The target is a bacterial dihydrofolate reductase, the enzyme that reduces dihydrofolate to tetrahydrofolate. Its binding site is built mainly from loops and helices, and combines leucine and aromatic side chains with several lysines and arginines.

Target sequence: MVSIIVAVAENGVIGDKNTLLWHISEDLKHFKAVTTGHPVIMGRKTYESLGRPLPNRTNVVITRQQAEIAGCTVAHSLGEALALFPGDDEVFVIGGAQIYAQALPLADRFYLTRVFRAYEGDTHFPEWDEAQWRLLSSESFASGANYPYPFAFETYERRRN

The binder is a 67-residue miniprotein in which an N-terminal loop leads into two helices.

Starting sequence: GPFAFFVNEDMSREEALRQIEEVSSILEETKRKYEKSISEEEKEDYEDIYMIYFSLYEKLYKFLYGQ

Folding the sequences together gives this model.
Amino acid sequence: MVSIIVAVAENGVIGDKNTLLWHISEDLKHFKAVTTGHPVIMGRKTYESLGRPLPNRTNVVITRQQAEIAGCTVAHSLGEALALFPGDDEVFVIGGAQIYAQALPLADRFYLTRVFRAYEGDTHFPEWDEAQWRLLSSESFASGANYPYPFAFETYERRRN
Amino acid sequence: GPFAFFVNEDMSREEALRQIEEVSSILEETKRKYEKSISEEEKEDYEDIYMIYFSLYEKLYKFLYGQ
Repeated sequence: MVSIIVAVAENGVIGDKNTLLWHISEDLKHFKAVTTGHPVIMGRKTYESLGRPLPNRTNVVITRQQAEIAGCTVAHSLGEALALFPGDDEVFVIGGAQIYAQALPLADRFYLTRVFRAYEGDTHFPEWDEAQWRLLSSESFASGANYPYPFAFETYERRRN
Repeated sequence: GPFAFFVNEDMSREEALRQIEEVSSILEETKRKYEKSISEEEKEDYEDIYMIYFSLYEKLYKFLYGQ
């Protein structure tokens, strides 16, 4: 089972290579809770943002370079990365934008954090057709003292014919 | 994922100075939350968060003050 997990601004922005856009500790805890015990797949730039492997998860980094990365498994394509985990394992694609775009047609489940604020940024989540997806759960958080914007955790499942 | 940041050579010194101050504030807040945590699971959550932002802090520091 292939899952995507991502936080997306109201206008579709997921990042800007020169700027920390937001900090939501609840989203980082949510990310850990959802992905722990499962393989995580990321592009090289996303790994460089982390700076270290995520604990308690098999970390797969997709790169064209012939390099070893301590604590990580290196793959050279999304197809190669997915082939490492045959059967019923839930595997998480965690970014960046190019890897999300390749994974979205293949994904069975979609864990979306909606950040209800628009941000200027150079990186966007690919367009997706919400009609192809069924909302399984939603948890909303109002703006307040910790965050000047509301956010929500949403989980989607791909509709089957 | 939640990791939508990458330091590069095009970043201005002024922007890096603003971001390292913001990241330092996040590190202090995360440490306070760690110290107030009761459960071992909650402490581990804040350790993981801390290490993510510490990695970002180190990159910003190297950009500002490195060779």

All structures and binding outcomes described here are predicted by computation, and none comes from an experiment. Each mutant is made from, and compared with, the working design, meaning the best binder up to that point. Mutations are always in the binder.

Phe6→Ile leaves predicted affinity about the same. In the binder's N-terminal loop, the phenylalanine rests against target Lys17, whereas the isoleucine rests against target Lys45. Either lysine offers a hydrocarbon stem to a nonpolar neighbor, so the exchange may be roughly even. The mutation is not kept.

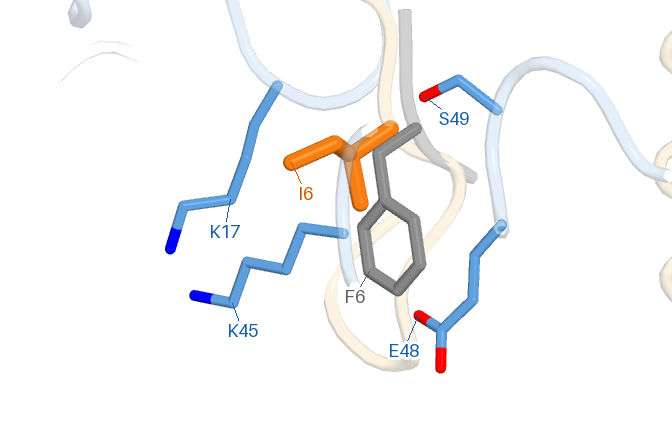
Phe6→Ile, with the old side chain in gray, the new one in orange, and target Lys17, Lys45, Glu48 and Ser49 in blue. Only one of the repeated predictions is pictured each time, with dashes for its possible hydrogen bonds; a bond that most other predictions lack is treated as absent in the text.

The mutant combining Glu42→Asp and Asp45→Glu scores far below the working design. Both positions lie in helix 2, where Glu42 grazes target Lys29, and Asp45 lies against that lysine while forming a salt bridge with target Lys32. The mutant cannot be placed reliably on the target. Since both charges are preserved, side-chain length may matter here, although neither mutation can be blamed individually.

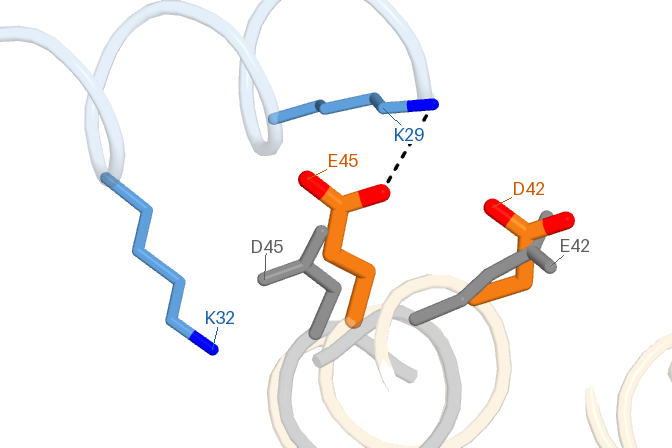
Glu42→Asp and Asp45→Glu beside target Lys29 and Lys32.

With Phe5→Arg and Tyr46→Gln, the binder is less likely to bind, by the model. Phe5, in the loop, covers target Asn18, Thr19 and Leu20, while Tyr46, in helix 2, leans on target Lys29 and hydrogen-bonds to it. No dependable binding geometry emerges for the mutant. Replacing both rings with flexible polar side chains plausibly costs packing, but their effects cannot be separated.

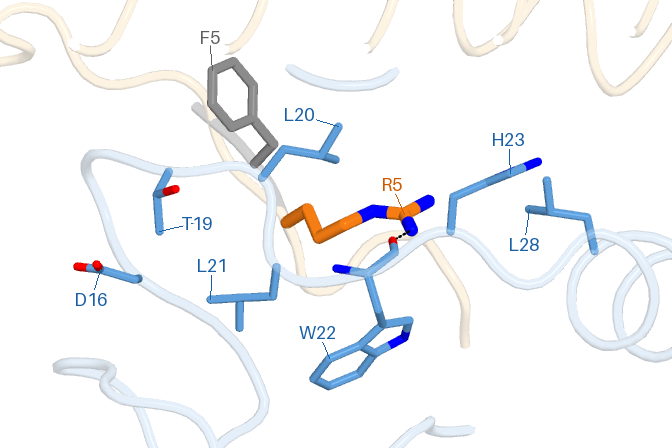
Phe5→Arg, shown with target residues including Thr19, Leu20, Trp22 and His23.

Predicted affinity is lower for Phe5→Ser together with Glu44→Arg. Ser5 still touches target Asn18, but gives up the contacts with target Thr19 and Leu20 and the backbone hydrogen bond to target Ser49. Position 44, in helix 2, only skims target Lys32 before and after. Reduced loop packing could be responsible, as could a new positive charge near a lysine.

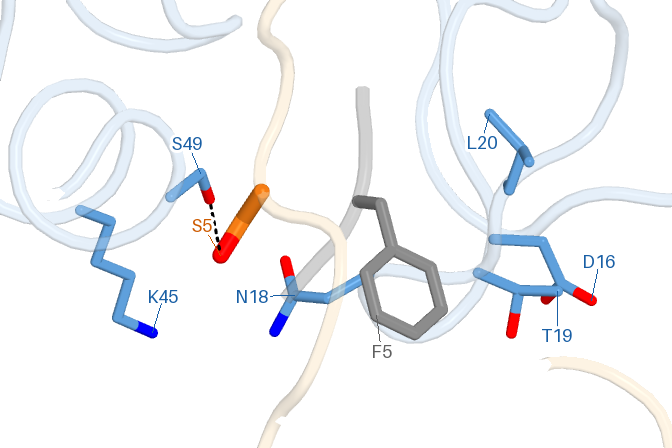
Phe5→Ser among target Asn18, Thr19, Leu20 and Ser49.

The loop pair Phe3→Tyr and Phe5→Ile is computed to be unfavorable. Phe3 sits among target Leu28, Phe31, Leu50 and Leu54, and tyrosine keeps all of these except Leu54. Ile5 retains target Leu20 and the backbone bond to target Ser49, but leaves target Asn18 and Thr19. Binder Gly1 also loses its backbone bond to target Ile5. A hydroxyl in nonpolar surroundings and a smaller, branched side chain nearby may each disturb the loop's fit.

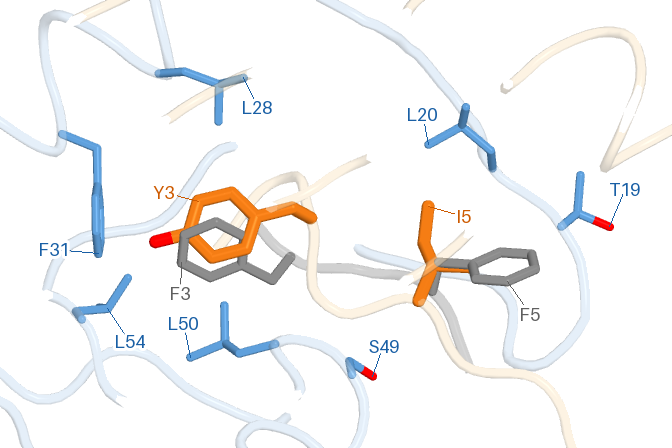
Phe3→Tyr and Phe5→Ile with target Thr19, Leu20, Leu28, Phe31, Leu50 and Leu54.

Glu41→Pro scores level with the working design and is not carried forward. Neither side chain at this helix 2 position makes a lasting contact with the target. Proline often disrupts helices, but is better tolerated near their beginning, which may be the situation here.

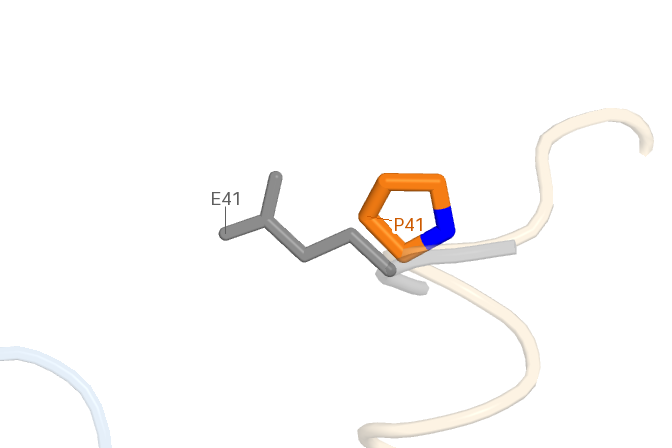
Glu41→Pro, with no target residue near enough to be drawn.

For Tyr46→Asp, predicted affinity is lower. The tyrosine's hydrogen bond and packing with target Lys29 disappear, and the aspartate finds no stable partner despite its complementary charge. Binder Ile49 picks up contact with that lysine, while binder Phe5 slips off target Asn18 and Thr19. The reach and broad surface of tyrosine appear more useful here than a short acidic group.

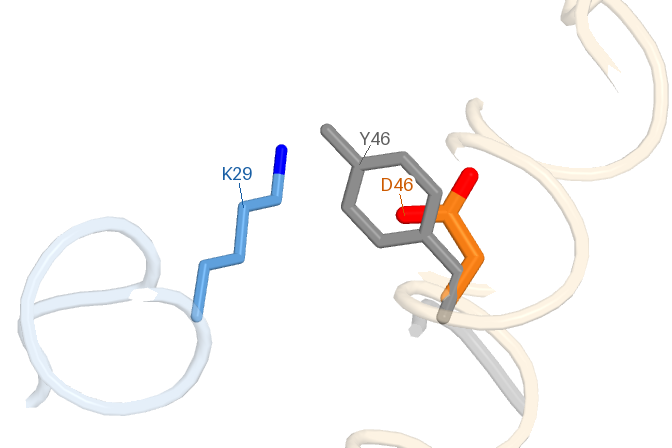
Tyr46→Asp next to target Lys29.

Gln19→Glu, in helix 1, makes the binder less likely to bind, by the model. Both side chains lie against target Thr19, but the hydrogen bond to the backbone of target Leu20 is replaced by one to target His23. A glutamine amide can donate a hydrogen bond and a charged glutamate cannot, which may explain the switch. The new bond apparently does not make up for the old.

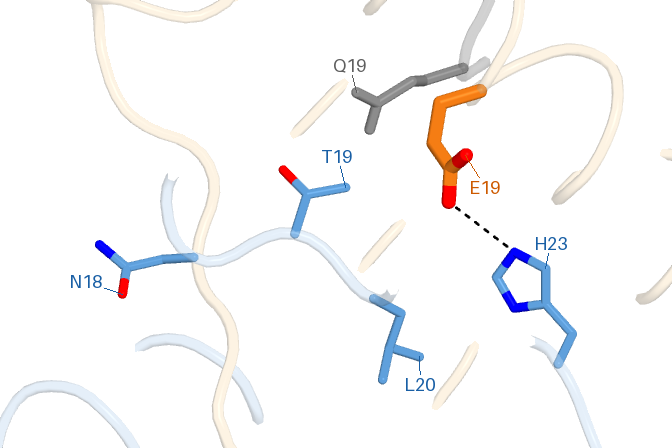
Gln19→Glu with target Asn18, Thr19, Leu20 and His23.

Phe3→Val with Ile49→Val is computed to be strongly unfavorable. In the working design, Phe3 of the loop occupies the nonpolar patch around target Leu28 and Phe31, and Ile49 of helix 2 meets target Ser25 and Leu28. The model finds no trustworthy arrangement for the mutant complex. Shrinking both side chains probably leaves this patch underfilled, though the share of each is unknown.

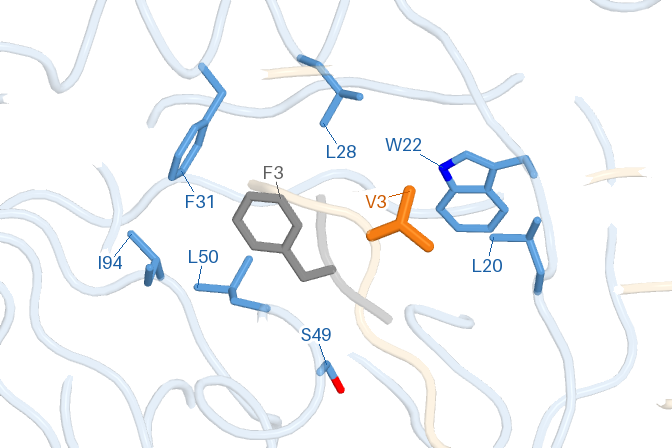
Phe3→Val, shown with target Leu20, Trp22, Leu28, Phe31 and Leu50.

The mutant carrying Gly1→Ile and Phe5→Ser shows little change in predicted affinity. Gly1 hydrogen-bonds through its backbone to target Ile5, Ile94 and Tyr100, whereas Ile1 makes only glancing contacts in that region. Ser5 keeps the backbone bond to target Ser49 without the ring's packing, and binder Pro2 leaves target Phe31. The contacts do not explain why these losses are tolerated, but Phe5 is evidently not required in every context. Neither mutation is kept.

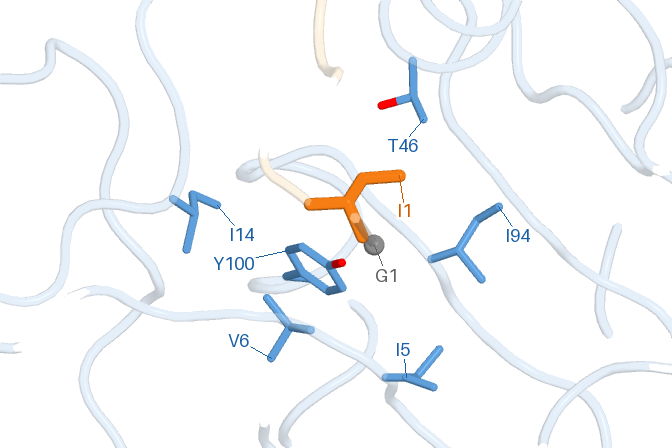
Gly1→Ile among target Ile5, Val6, Ile14, Ile94 and Tyr100.

Lys59→His scores below the working design. From helix 2, the lysine hydrogen-bonds to the backbone of target Glu48, while the shorter histidine holds no persistent contact. Elsewhere, binder Phe3 loses target Phe31 and binder Phe5 loses target Thr19. New contacts, including a salt bridge from binder Glu44 to target Lys32, seem insufficient to compensate. Position 59 may need a donor long enough to reach the target backbone.

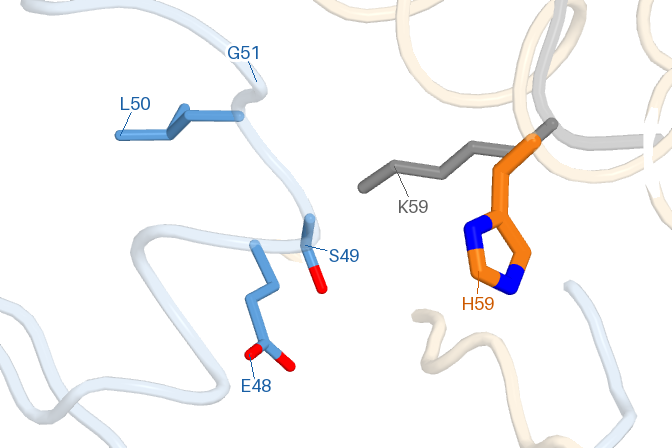
Lys59→His beside target Glu48, Ser49, Leu50 and Gly51.

With Asp48→Glu, predicted affinity is much higher, and this mutant becomes the working design. The helix 2 side chain still lies along target Lys32, but its salt bridge moves from that lysine to target Arg57. The extra methylene plausibly lets the carboxylate reach the arginine's guanidinium group, a good partner in both charge and hydrogen-bond geometry. Further along the helix, binder Met51 gains contact with target Pro55, binder Glu58 pairs with target Arg52, and binder Lys59 adds a bond to the backbone of target Ser49. These gains suggest that the whole helix seats better.

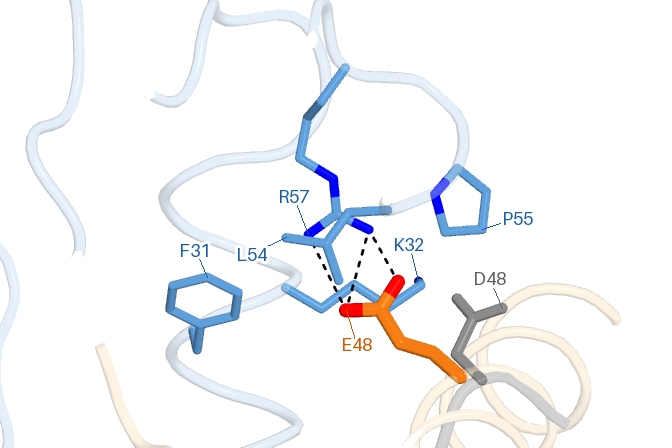
Asp48→Glu with target Phe31, Lys32, Leu54, Pro55 and Arg57.

Ala4→His plus Glu15→Asn scores above the working design, and both are carried forward. In the loop, Ala4 touches target Leu21 and Trp22, whereas the larger His4 contacts target Ile14 and Trp22 and forms a main-chain hydrogen bond with target Asp16. In helix 1, Glu15 only brushes target Asn18 and Thr19, while Asn15 bonds to the backbone of that Asn18. Both mutations appear to engage this stretch of the target more closely, and either could account for the gain.

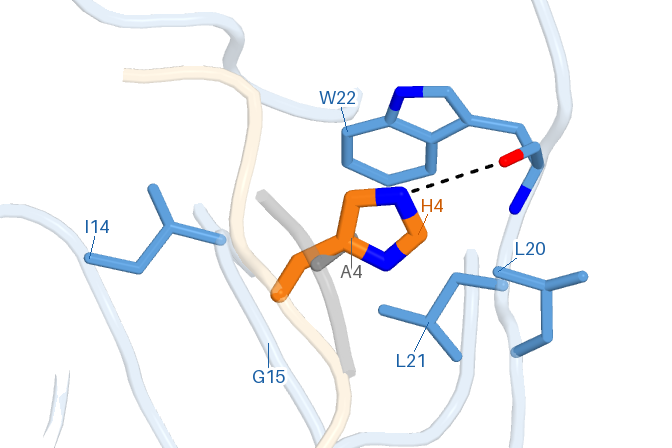
Ala4→His among target Ile14, Gly15, Leu20, Leu21 and Trp22.

Ile26→Gln is computed to be about neutral and is not retained. Either side chain at this helix 1 position rests on target His23, suggesting that the contact does not demand a purely nonpolar residue. Small rearrangements occur elsewhere: binder His4 gains target Gly15, and binder Leu56 replaces binder Tyr53 against target Leu20.

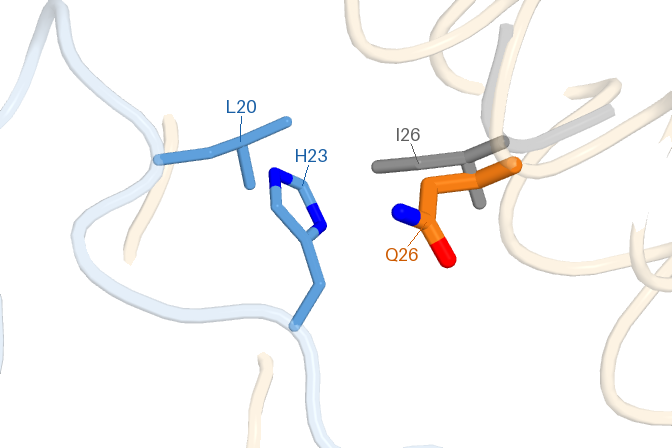
Ile26→Gln near target Leu20 and His23.

A binder bearing Ile26→Asn and Asp45→Lys is far less likely to bind, by the model. Beforehand, Ile26 contacts target His23, and Asp45 lies against target Lys29 and pairs with target Lys32. The mutant's placement is too uncertain for contacts to be assigned. Repulsion between the introduced lysine and the target lysines is a reasonable inference, although the shorter, polar residue at position 26 may contribute.

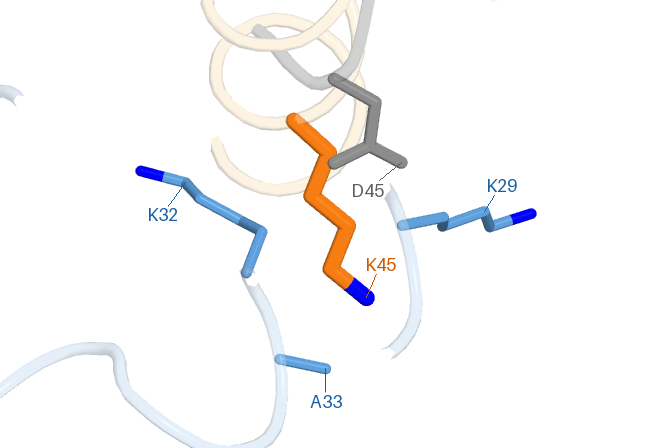
Asp45→Lys, shown with target Lys29, Lys32 and Ala33.

Predicted affinity is essentially unchanged by Gly1→Met with Ser55→Asn. Met1 trades the glycine's backbone hydrogen bonds for nonpolar contact with target Leu28. In helix 2, Asn55 preserves the serine's bond to the backbone of target Leu50, rests against that residue, and also bonds to the backbone of target Ser49, which binder Lys59 releases. Gains and losses may cancel, and the working design stays as it is.

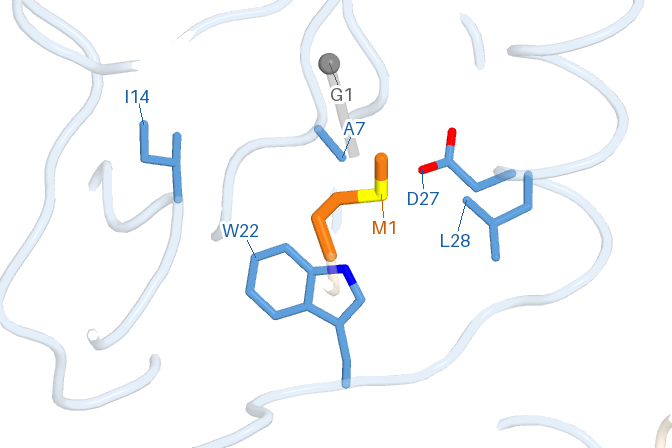
Gly1→Met, with the old binder overlaid on the new pose, near target Ala7, Ile14, Trp22, Asp27 and Leu28.

Met11→Ile and Lys59→Gln together score on a par with the working design and are not adopted. Ile11, in the loop, touches target Asn18 as the methionine does. Gln59 reproduces the lysine's hydrogen bonds to the backbone of target Glu48 and Ser49. Taken with the histidine mutant, this suggests that a long, flexible donor matters more at position 59 than a positive charge.

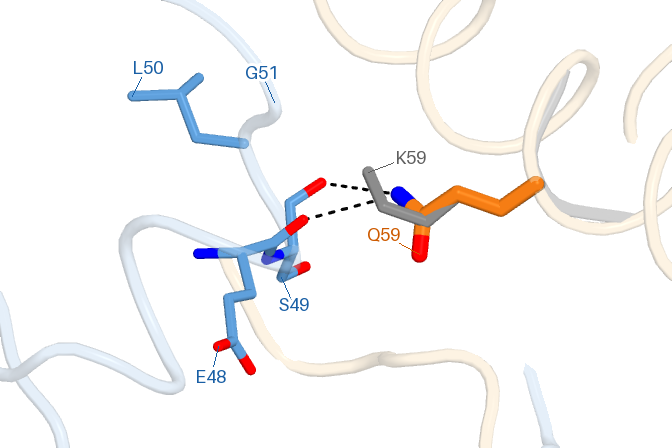
Lys59→Gln beside target Glu48, Ser49, Leu50 and Gly51.

The combination of Phe6→Ile and Asn8→Asp is computed to be favorable, and both loop mutations enter the working design. Phe6 at this stage contacts target Lys17, Lys45 and Ser49 and pairs its backbone with that of target Asp16. Ile6 keeps the lysine contacts, and its backbone bonds instead to target Lys17 and Asn18. Asp8 preserves the asparagine's hydrogen bond to target Asn18, and exchanges a bond to the backbone of target Lys17 for packing and a salt bridge with that lysine. The earlier neutral result for Phe6→Ile points toward the new charge pair, but it comes from a different background, and Asn8→Asp is not examined alone.

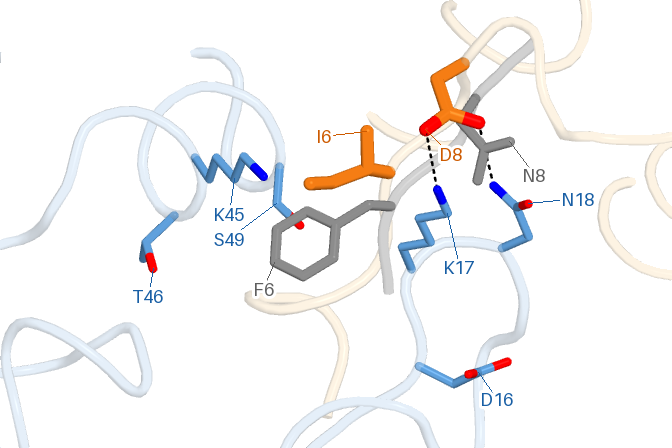
Phe6→Ile and Asn8→Asp with target Asp16, Lys17, Asn18, Lys45 and Ser49.

Gly1→Met on its own makes no appreciable difference to predicted affinity and is not kept. In this working design, Gly1 has only faint contact with target Ile14, Leu20 and Trp22. Methionine reaches target Leu28 and Phe31, and binder Phe3 gains target Thr46, but binder Pro2 loses target Leu28 and binder Ile6 no longer packs against target Lys17. The added side chain seems mainly to redistribute nonpolar contact.

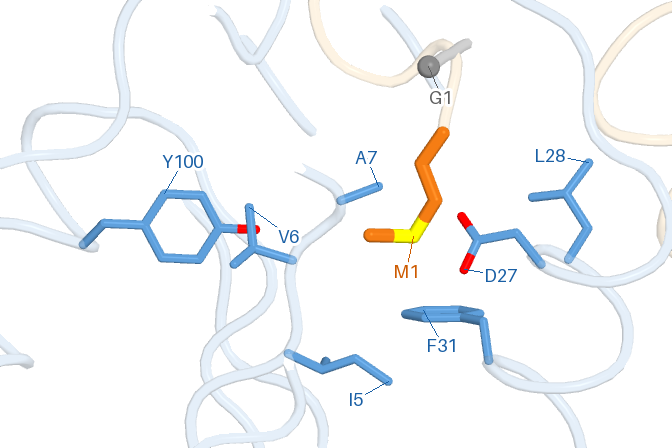
Gly1→Met among target Ile5, Ala7, Asp27, Leu28, Phe31 and Tyr100.

The best design overall carries Ala4→His, Phe6→Ile, Asn8→Asp, Glu15→Asn and Asp48→Glu. Its predicted affinity is much higher than that of the starting design, and its interface is modelled with confidence.

Final sequence: GPFHFIVDEDMSRENALRQIEEVSSILEETKRKYEKSISEEEKEDYEEIYMIYFSLYEKLYKFLYGQ

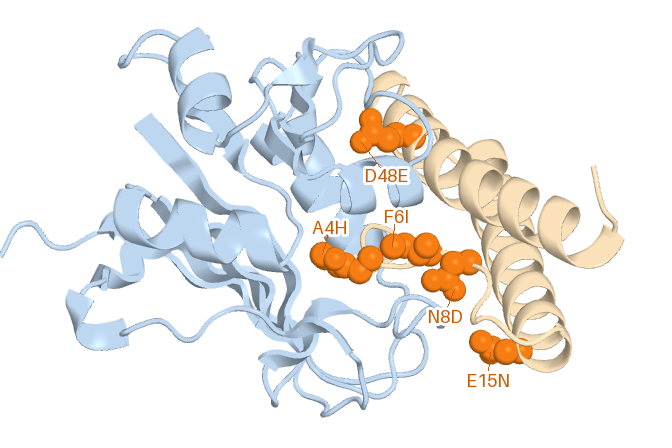
The whole final complex, with the target in pale blue, the binder in pale orange, and side chains that differ from the start as orange spheres.

The predictions favor a binder that covers the target's nonpolar patch and meets the nearby basic residues with acids of suitable length. The nonpolar contact comes from binder Pro2, Phe3, Ile49 and Tyr53, which together cover target Leu20, Leu28, Phe31 and Leu50. Among the acids, the clearest preference is for glutamate at binder position 48, where it reaches target Arg57. The best design also pairs binder Glu42, Asp45 and Glu58 with target Lys29, Lys32 and Arg52, respectively, and binder Asp8 and Asp10 with target Lys17.

Hydrogen bonds to the target backbone are favored as well, through glutamine at binder position 19 and a long donor such as lysine or glutamine at 59. Tyrosine suits position 46, against target Lys29. Binder His4 with Asn15, and Ile6 with Asp8, are supported as pairs. Phenylalanine is the safer choice at position 5, although one mutant does without it, while positions 1, 11, 26, 41 and 55 each tolerate at least one substitution.

The predictions argue against an acid at binder position 19 or 46 and against histidine at 59. The largest computed losses come from paired mutations that shrink Phe3 and Ile49, swap the acid lengths at 42 and 45, or reverse the charge at 45 alongside an asparagine at 26. Against this target, complementary charge appears to help only where the side chain also has the reach and shape to meet its partner.